Q: The target is large ribosomal subunit protein uL13: MIVIDGEGQILGRLASYVAKELLKGNEVVVFNCDGIVVTGNPKNIKERFKEKRDRGDPHHGPYYPRRSDGIFRRSVRGMLPRKKARGREAFKRLKVYKGNPLGLEGIKVSKTKDEITCKSLTLAEITKVLGD

The starting antibody Fv, with heavy (HC) and light (LC) chains each numbered sequentially, is: VH: DVQLQESGPSLVKPSQTLSLTCSVTGDSISKKAWSWIRKFPGNRLEYMGYVGRGGLSDYNPSLKSRISITRDTSKNQYYLDLNSVTTEDTATYYCANGGTEYWGQGTLVTVSA VL: DIVLTQSPATLSVTPGNSVSLSCRASQSILFQLHWYQQKSHESPRLLIKYADELESGIPSRFSGSGSGTDFTLSINSVETEDFGMYFCQQTLFIIPTFGGGTKLEIK

Here is the predicted structure of the unmutated complex.
């Protein structure tokens, strides 16, 4: 079992790593999803996530998650071969948390300082835009 | 300063339960995770498991059927119980914080008929 | 399971010379590799955390390098107090594993 502190970790990079480990058969826990970051211009980031939210309709399609743990979980799901049994079983091995309700100690999969050389937003900041 | 001290028997017979206590001073055990590690003759180290801040434990899969790590926050102590011991469980047993940054002095436990 | 293979098993050195100890992981552990020293009749002591971060109070003659699967502990100008066992440890998994150790002894 791999336990990851999401604070300061880049969404796409973290999700890709987690998907890879899940496919190896490892259980993965990610906590502090509020602290996961998306790199780029904040205005462009907000617009992209608002567009994802607005594609969802309560009566006609799947909702885009409005919580940091849901957003991260959706990103990992999109990187798994869910049409195959091994992808579906891999996804079941993932547990995610917005904060740290279990009081876990976890690892960082990349050094935060080396990865953030440009503007970024946390998932907590993005979820405020989505109406969380 | 945090200090850890192992206590318990130095000799245990095969098939019995090995029970050790770690006494922690200088910090509250409820704030951190706490672990047991052992060193076999021949210098092989094995992380046995830990008890977490929430009181939940996790164990090395090789020991999972035989091991229990528990705590008593009122005594500021945590415990190792290893069931059904054999001579292959002869080792020096250490308590440490969950991240193994600081260790007790260790206690030699011999399993012998 | 992640297996850590340390080499050499024994390394003989004259004090004042420099040495390097190797730790190889069976799969990538990123930078989640730590180095410990254990002298006779003592508990293990943390030297290097996260591959290259020197622990507070450890002499600067110790250094670590590597990432992924290949890691090195270097001791510049070995001193007599440096003789003993050296272990690497991975913490990628919540239940860590240790390497088999390298014995550093006087030549």
């Amino acid at each position: 079992m791999i336990v990851i502190d999401g604070e300061g970790q880049i969404l796409g990079r973290l999700a890709s790593y987690v998907a890879k480990e899940l496919l190896k058969g490892n259980e993965v826990v990610v906590f502090n999803c509020d602290g996961i970051v998306v790199t780029g211009n904040p205005k462009n980031i907000k617009e992209r996530f608002k567009e994802k939210r607005d594609r969802g309709d309560p009566h006609h399609g799947p909702y885009y998650p409005r919580r940091s743990d849901g957003i991260f979980r959706r990103s990992v799901r999109g990187m798994l071969p869910r049409k195959k049994a091994r992808g579906r079983e891999a996804f079941k091995r993932l547990k995610v948390y917005k904060g740290n309700p279990l009081g876990l100690e976890g690892i960082k999969v990349s050094k935060t300082k080396d990865e953030i050389t440009c503007k970024s937003l946390t998932l907590a900041e993005i979820t405020k835009v989505l109406g969380d | 300063d945090v200090q850890l001290q192992e206590s318990g028997p130095s000799l245990v017979k095969p098939s019995q339960t090995l029970s050790l206590t770690c006494s922690v001073t200088g910090d509250s055990i409820s704030k951190k995770a706490w672990s047991w590690i052992r060193k076999f003759p021949g210098n092989r180290l094995e992380y046995m498991g830990y008890v977490g801040r929430g009181g939940l434990s996790d164990y090395n899969p090789s020991l999972k059927s035989r091991i229990s790590i528990t705590r008593d926050t009122s005594k500021n102590q945590y415990y190792l119980d290893l069931n059904s011991v054999t001579t292959e469980d002869t080792a020096t047993y250490y308590c440490a914080n969950g991240g193994t940054e600081y260790w007790g002095q260790g206690t030699l436990v011999t399993v012998s008929a | 399971d992640i297996v850590l293979t340390q080499s050499p098993a024994t390394l003989s050195v004259t004090p004042g010379n420099s040495v390097s100890l190797s730790c190889r992981a069976s799969q990538s552990i990123l930078f989640q590799l730590h180095w410990y020293q254990q002298k006779s009749h003592e508990s293990p002591r943390l030297l290097i955390k996260y591959a290259d971060e020197l622990e507070s109070g450890i002499p600067s003659r110790f250094s670590g390098s590597g990432s992924g699967t290949d890691f090195t502990l270097s001791i510049n100008s070995v001193e007599t107090e440096d003789f003993g066992m050296y272990f690497c440890q991975q913490t990628l998994f919540i239940i860590p594993t240790f390497g088999g150790g390298t014995k550093l002894e006087i030549k």

All structures and binding changes here are computed predictions, unconfirmed by measurement.

What does LC L30I + E53D do?

A: It is computed to be neutral, so the starting design remains the current lead. Isoleucine keeps leucine's contact with target V109 but loses target Y17, apparently at little cost. Either acid at LC 53 only grazes target K111.

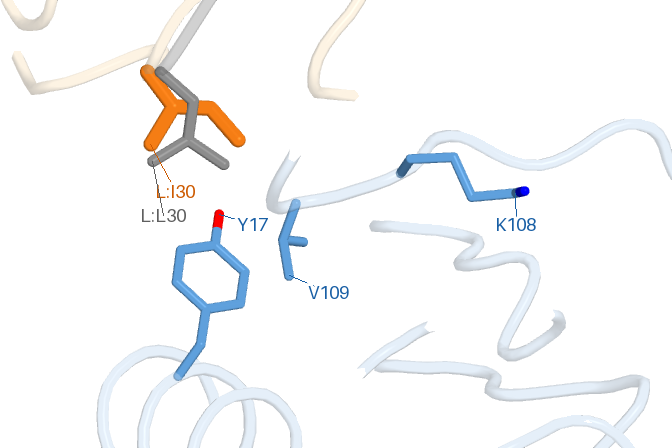
LC L30I beside target Y17, K108 and V109, with the old side chain gray, the new one orange and target residues blue. These views use one predicted model apiece and draw its polar contacts as dashes; the text follows the consensus of the predictions, so the two can differ.

Q: What about HC A33Q + LC T91S?

A: This variant is computed to be favorable and becomes the current lead. In CDR-H1, alanine has no stable target contact, whereas glutamine rests against target E105 and hydrogen-bonds to it through its own backbone. LC 91 skims target I107 either way. The new contact may explain the gain, but neither change is tested alone.

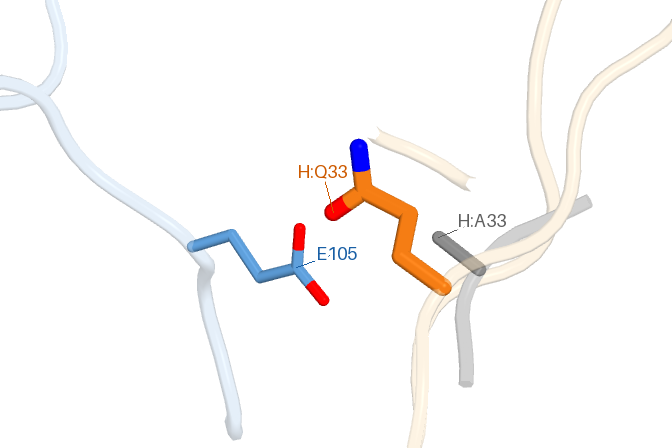
HC A33Q beside target E105.

Q: And LC Y50S + S91W?

A: The pair is computed to be strongly unfavorable. LC 50 goes from grazing target K111 to bonding with it through the serine's backbone, and tryptophan still only skims target I107. However, the binder shifts, losing the HC Q33 bond to target E105 and the LC L92 contact with target I2. Accommodating the bulky tryptophan may cause that movement.

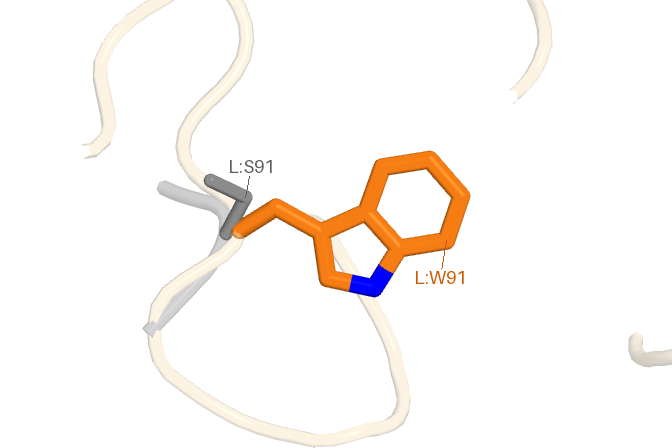
LC S91W, with no target residue near enough to draw.

Q: How does HC K31D + Q33A fare?

A: It comes out neutral, and the current lead stays. Alanine gives up target E105, while aspartate brushes target G103 where lysine had no lasting contact. New contacts may compensate: HC R53 reaches target L102 and the N100 backbone, and LC F93 meets target M1. Glutamine at HC 33 thus seems dispensable in this setting.

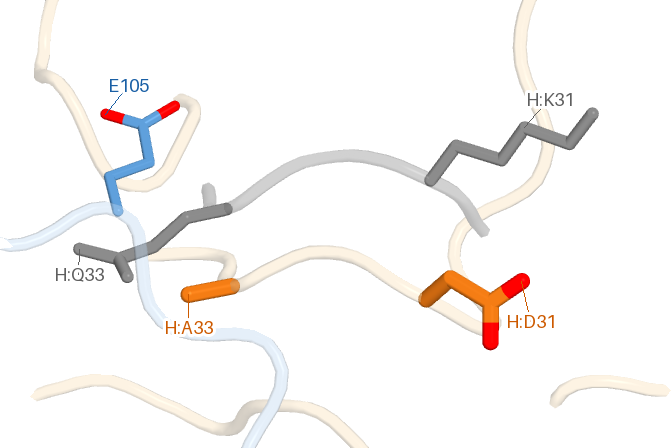
HC K31D + Q33A with target E105.

Q: What happens with HC Q33P + LC F93M?

A: That combination is computed to be unfavorable. Proline still touches target E105 but, having no backbone NH, loses the hydrogen bond. Methionine keeps phenylalanine's contact with target I2 and adds target M1, and HC R53 gains a salt bridge to target E105. The lost bond or the lost aromatic ring may outweigh these additions.

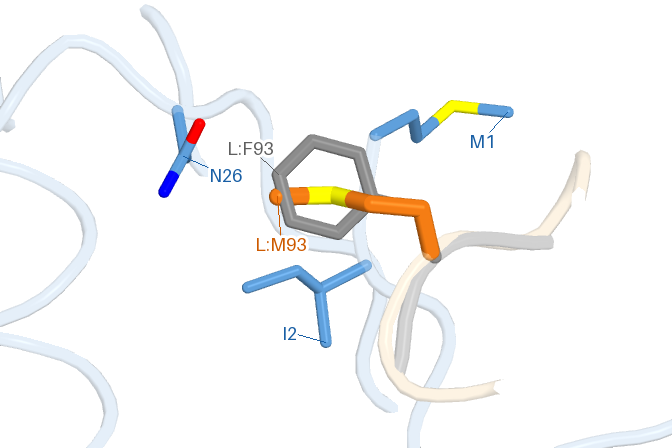
LC F93M beside target M1, I2 and N26.

Q: What of LC L30F + F93W?

A: The effect is computed to be very unfavorable. In the current lead, LC L30 lies against target Y17 and V109, and LC F93 against target I2. The variant cannot be placed reliably, so its contacts are unknown. One or both hydrophobic sites may lack room for a larger side chain.

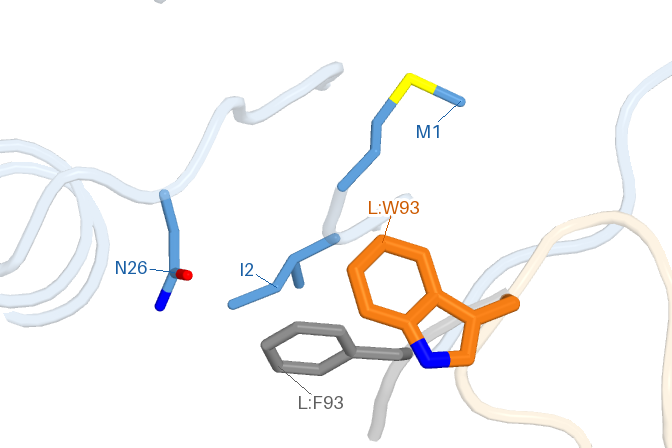
LC F93W with target M1, I2 and N26.

Q: And LC Q32F + I94A?

A: This too is computed to be strongly unfavorable, with no dependable binding arrangement. LC Q32 normally touches target I107 and hydrogen-bonds to the K108 backbone, a bond phenylalanine's side chain cannot make. LC I94 pairs its backbone with target M1 and covers target M1 and V3, for which alanine offers much less surface. Either loss could matter.

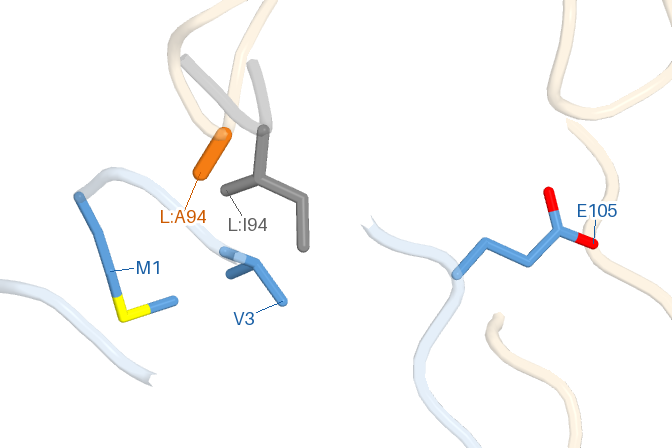
LC I94A, overlaid on the earlier design's pose, with target M1, V3 and E105.

Q: What does HC K31D + R53K give?

A: A variant computed to be favorable, which becomes the current lead. In CDR-H2, lysine lies against target L102 and G103, where arginine met only G103. Aspartate again just brushes target G103. HC Y50 gains contact with target L104 and LC F93 with target M1, while HC Q33 now bonds to the backbone of target E105 instead of bonding through its own. A closer fit along this target loop may explain the gain, though the credit belongs to the pair.

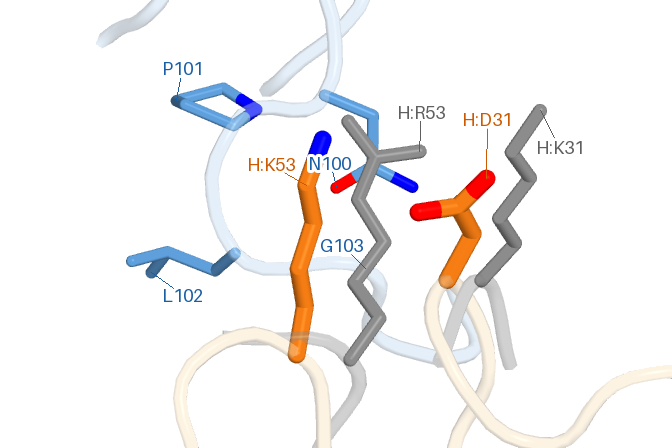
HC K31D + R53K, with the old binder overlaid on the new pose, beside target N100, P101, L102 and G103.

Q: How about HC G99S + LC F31H?

A: The prediction is neutral, so neither change is kept. Serine, like glycine, hardly reaches target E105. Histidine retains phenylalanine's contact with target K111 but drops V109 and S110, and LC I94 loses target L104. The contacts do not explain why this costs so little.

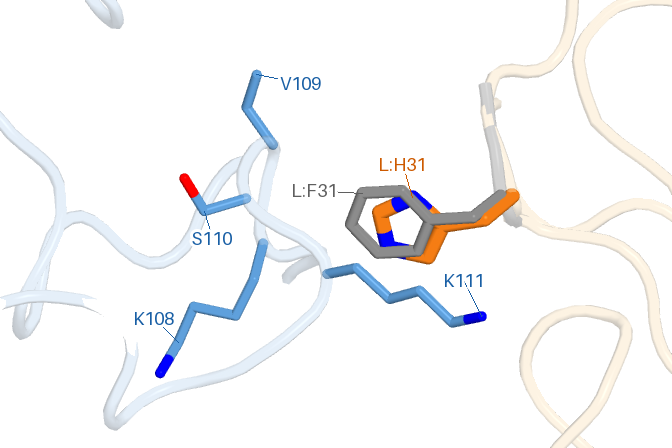
LC F31H beside target K108, V109, S110 and K111.

Q: And HC G99T + LC D52E?

A: Also computed to be neutral, it leaves the current lead in place. Threonine makes fuller contact with target E105 than glycine does. The longer acid at LC 52 loses the salt bridge to target K111, which also loses its bridge to LC E53 and its bond to the LC Y50 backbone. The added packing may compensate, or these polar links may be worth little in competition with water.

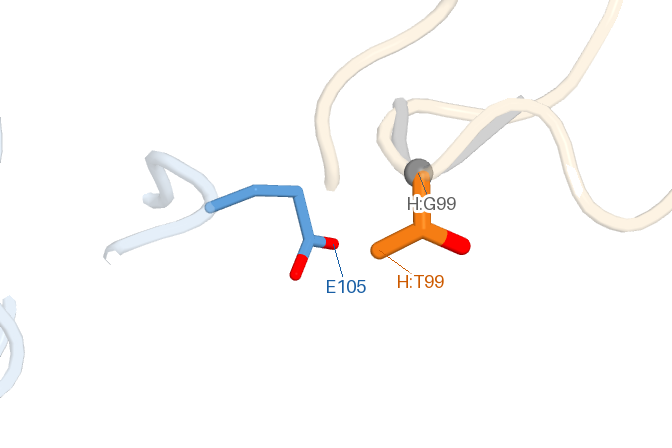
HC G99T beside target E105.

Q: What follows from LC L30R + F31V?

A: Together they are computed to be highly unfavorable. Arginine keeps target Y17 but trades leucine's packing against target V109 for a bond to its backbone. Valine holds target K111 but loses V109 and S110. The binder shifts, separating LC F93 from target M1 and LC I94 from target L104. Since histidine at LC 31 was tolerated, the trouble may be the new charge, or both positions losing their packing against V109 at once.

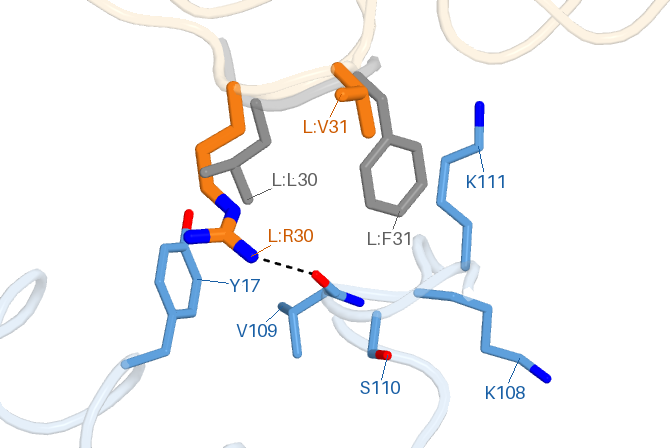
LC L30R + F31V with target Y17, K108, V109, S110 and K111.

Q: What about HC Y50P + LC Q32E?

A: It is computed to be strongly unfavorable, and no trustworthy pose emerges. Proline removes the ring that meets target L104 and may distort the antibody's strand. Glutamate lacks the amide donor that LC Q32 presumably offers the target K108 backbone, and would bring charge near target I107. The two effects cannot be separated.

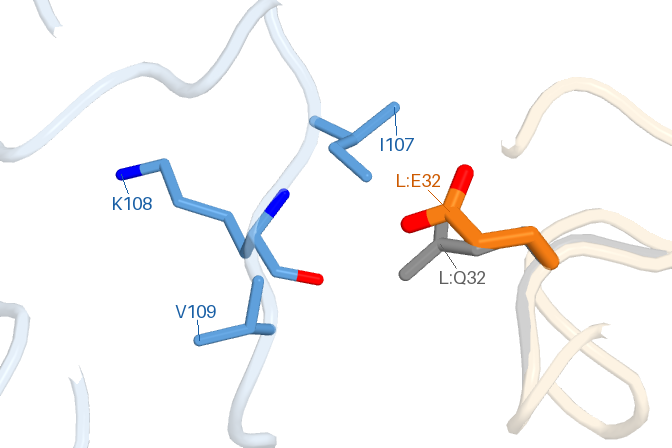
LC Q32E, overlaid on the earlier design's pose, with target I107, K108 and V109.

Q: How does HC G52N + LC L92E do?

A: These changes are computed to be very unfavorable, leaving the binder's placement uncertain. LC L92 sits against target I2, a hydrophobic partner probably ill suited to a carboxylate. HC G52 grazes target L102, and adding a side chain there might crowd the loop.

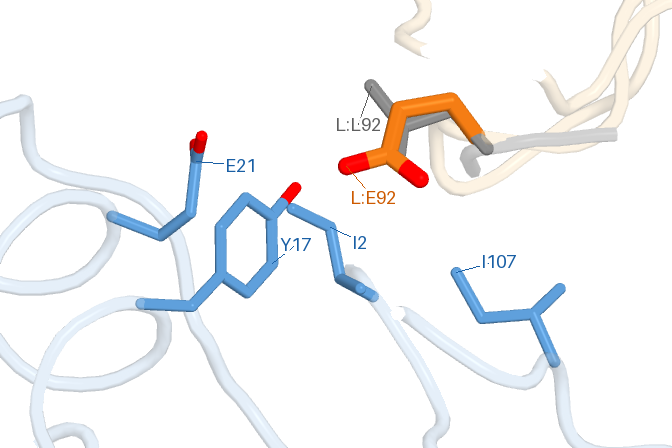
LC L92E, overlaid on the earlier design's pose, with target I2, Y17, E21 and I107.

Q: And HC G99F + LC Y50Q?

A: The computed effect is neutral, and the current lead stands. Phenylalanine leans on target E105, which glycine scarcely reaches, while LC 50 loses its backbone bond to target K111 and merely grazes it. These effects may cancel, or both may be small.

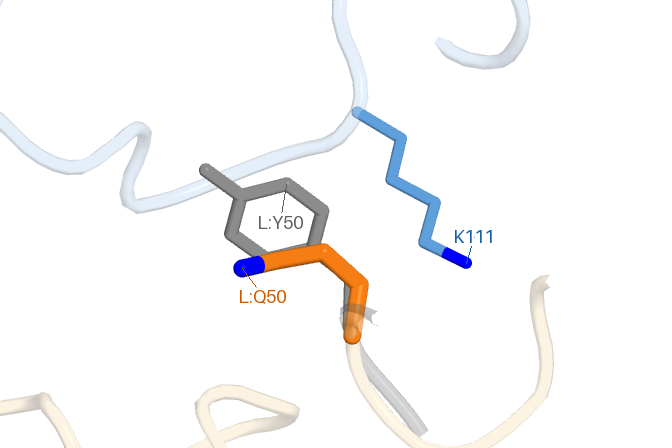
LC Y50Q beside target K111.

Q: Which design is best overall?

A: The one carrying HC K31D + A33Q + R53K and LC T91S, computed to be far more favorable than the start, with a confidently predicted interface: VH: DVQLQESGPSLVKPSQTLSLTCSVTGDSISDKQWSWIRKFPGNRLEYMGYVGKGGLSDYNPSLKSRISITRDTSKNQYYLDLNSVTTEDTATYYCANGGTEYWGQGTLVTVSA VL: DIVLTQSPATLSVTPGNSVSLSCRASQSILFQLHWYQQKSHESPRLLIKYADELESGIPSRFSGSGSGTDFTLSINSVETEDFGMYFCQQSLFIIPTFGGGTKLEIK

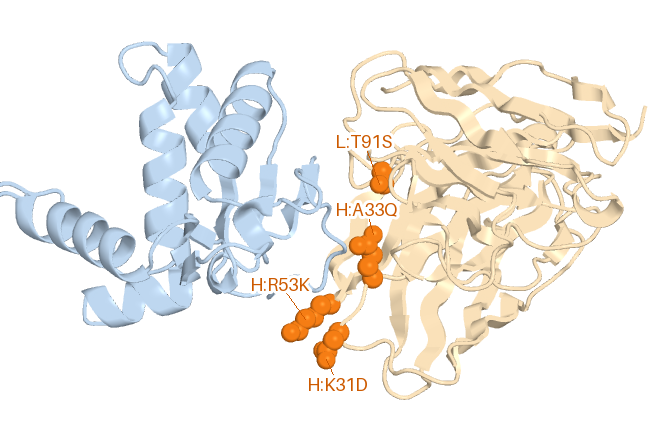
The whole final complex, with the target pale blue, the binder pale orange and side chains that differ from the start as orange spheres.

Q: What does this target want from a binder?

A: The predictions favor hydrophobic side chains at LC L92, F93 and I94 against target M1, I2 and V3, a medium aliphatic residue at LC 30 against target V109, and an amide at LC 32 for the target K108 backbone. Along the target loop from L102 to E105, they favor HC Q33 and K53, supported by packing from HC Y50 and L56.

HC 99 accepts small or large residues, LC 31 tolerates histidine, and the salt bridges from LC D52 and E53 to target K111 appear negotiable.

Because the changes come in pairs, individual blame is uncertain. Still, the predictions argue against charge at LC 30, 32 or 92, added bulk at LC 30, 32, 91 or 93, trimming LC I94, and proline at HC 33 or 50.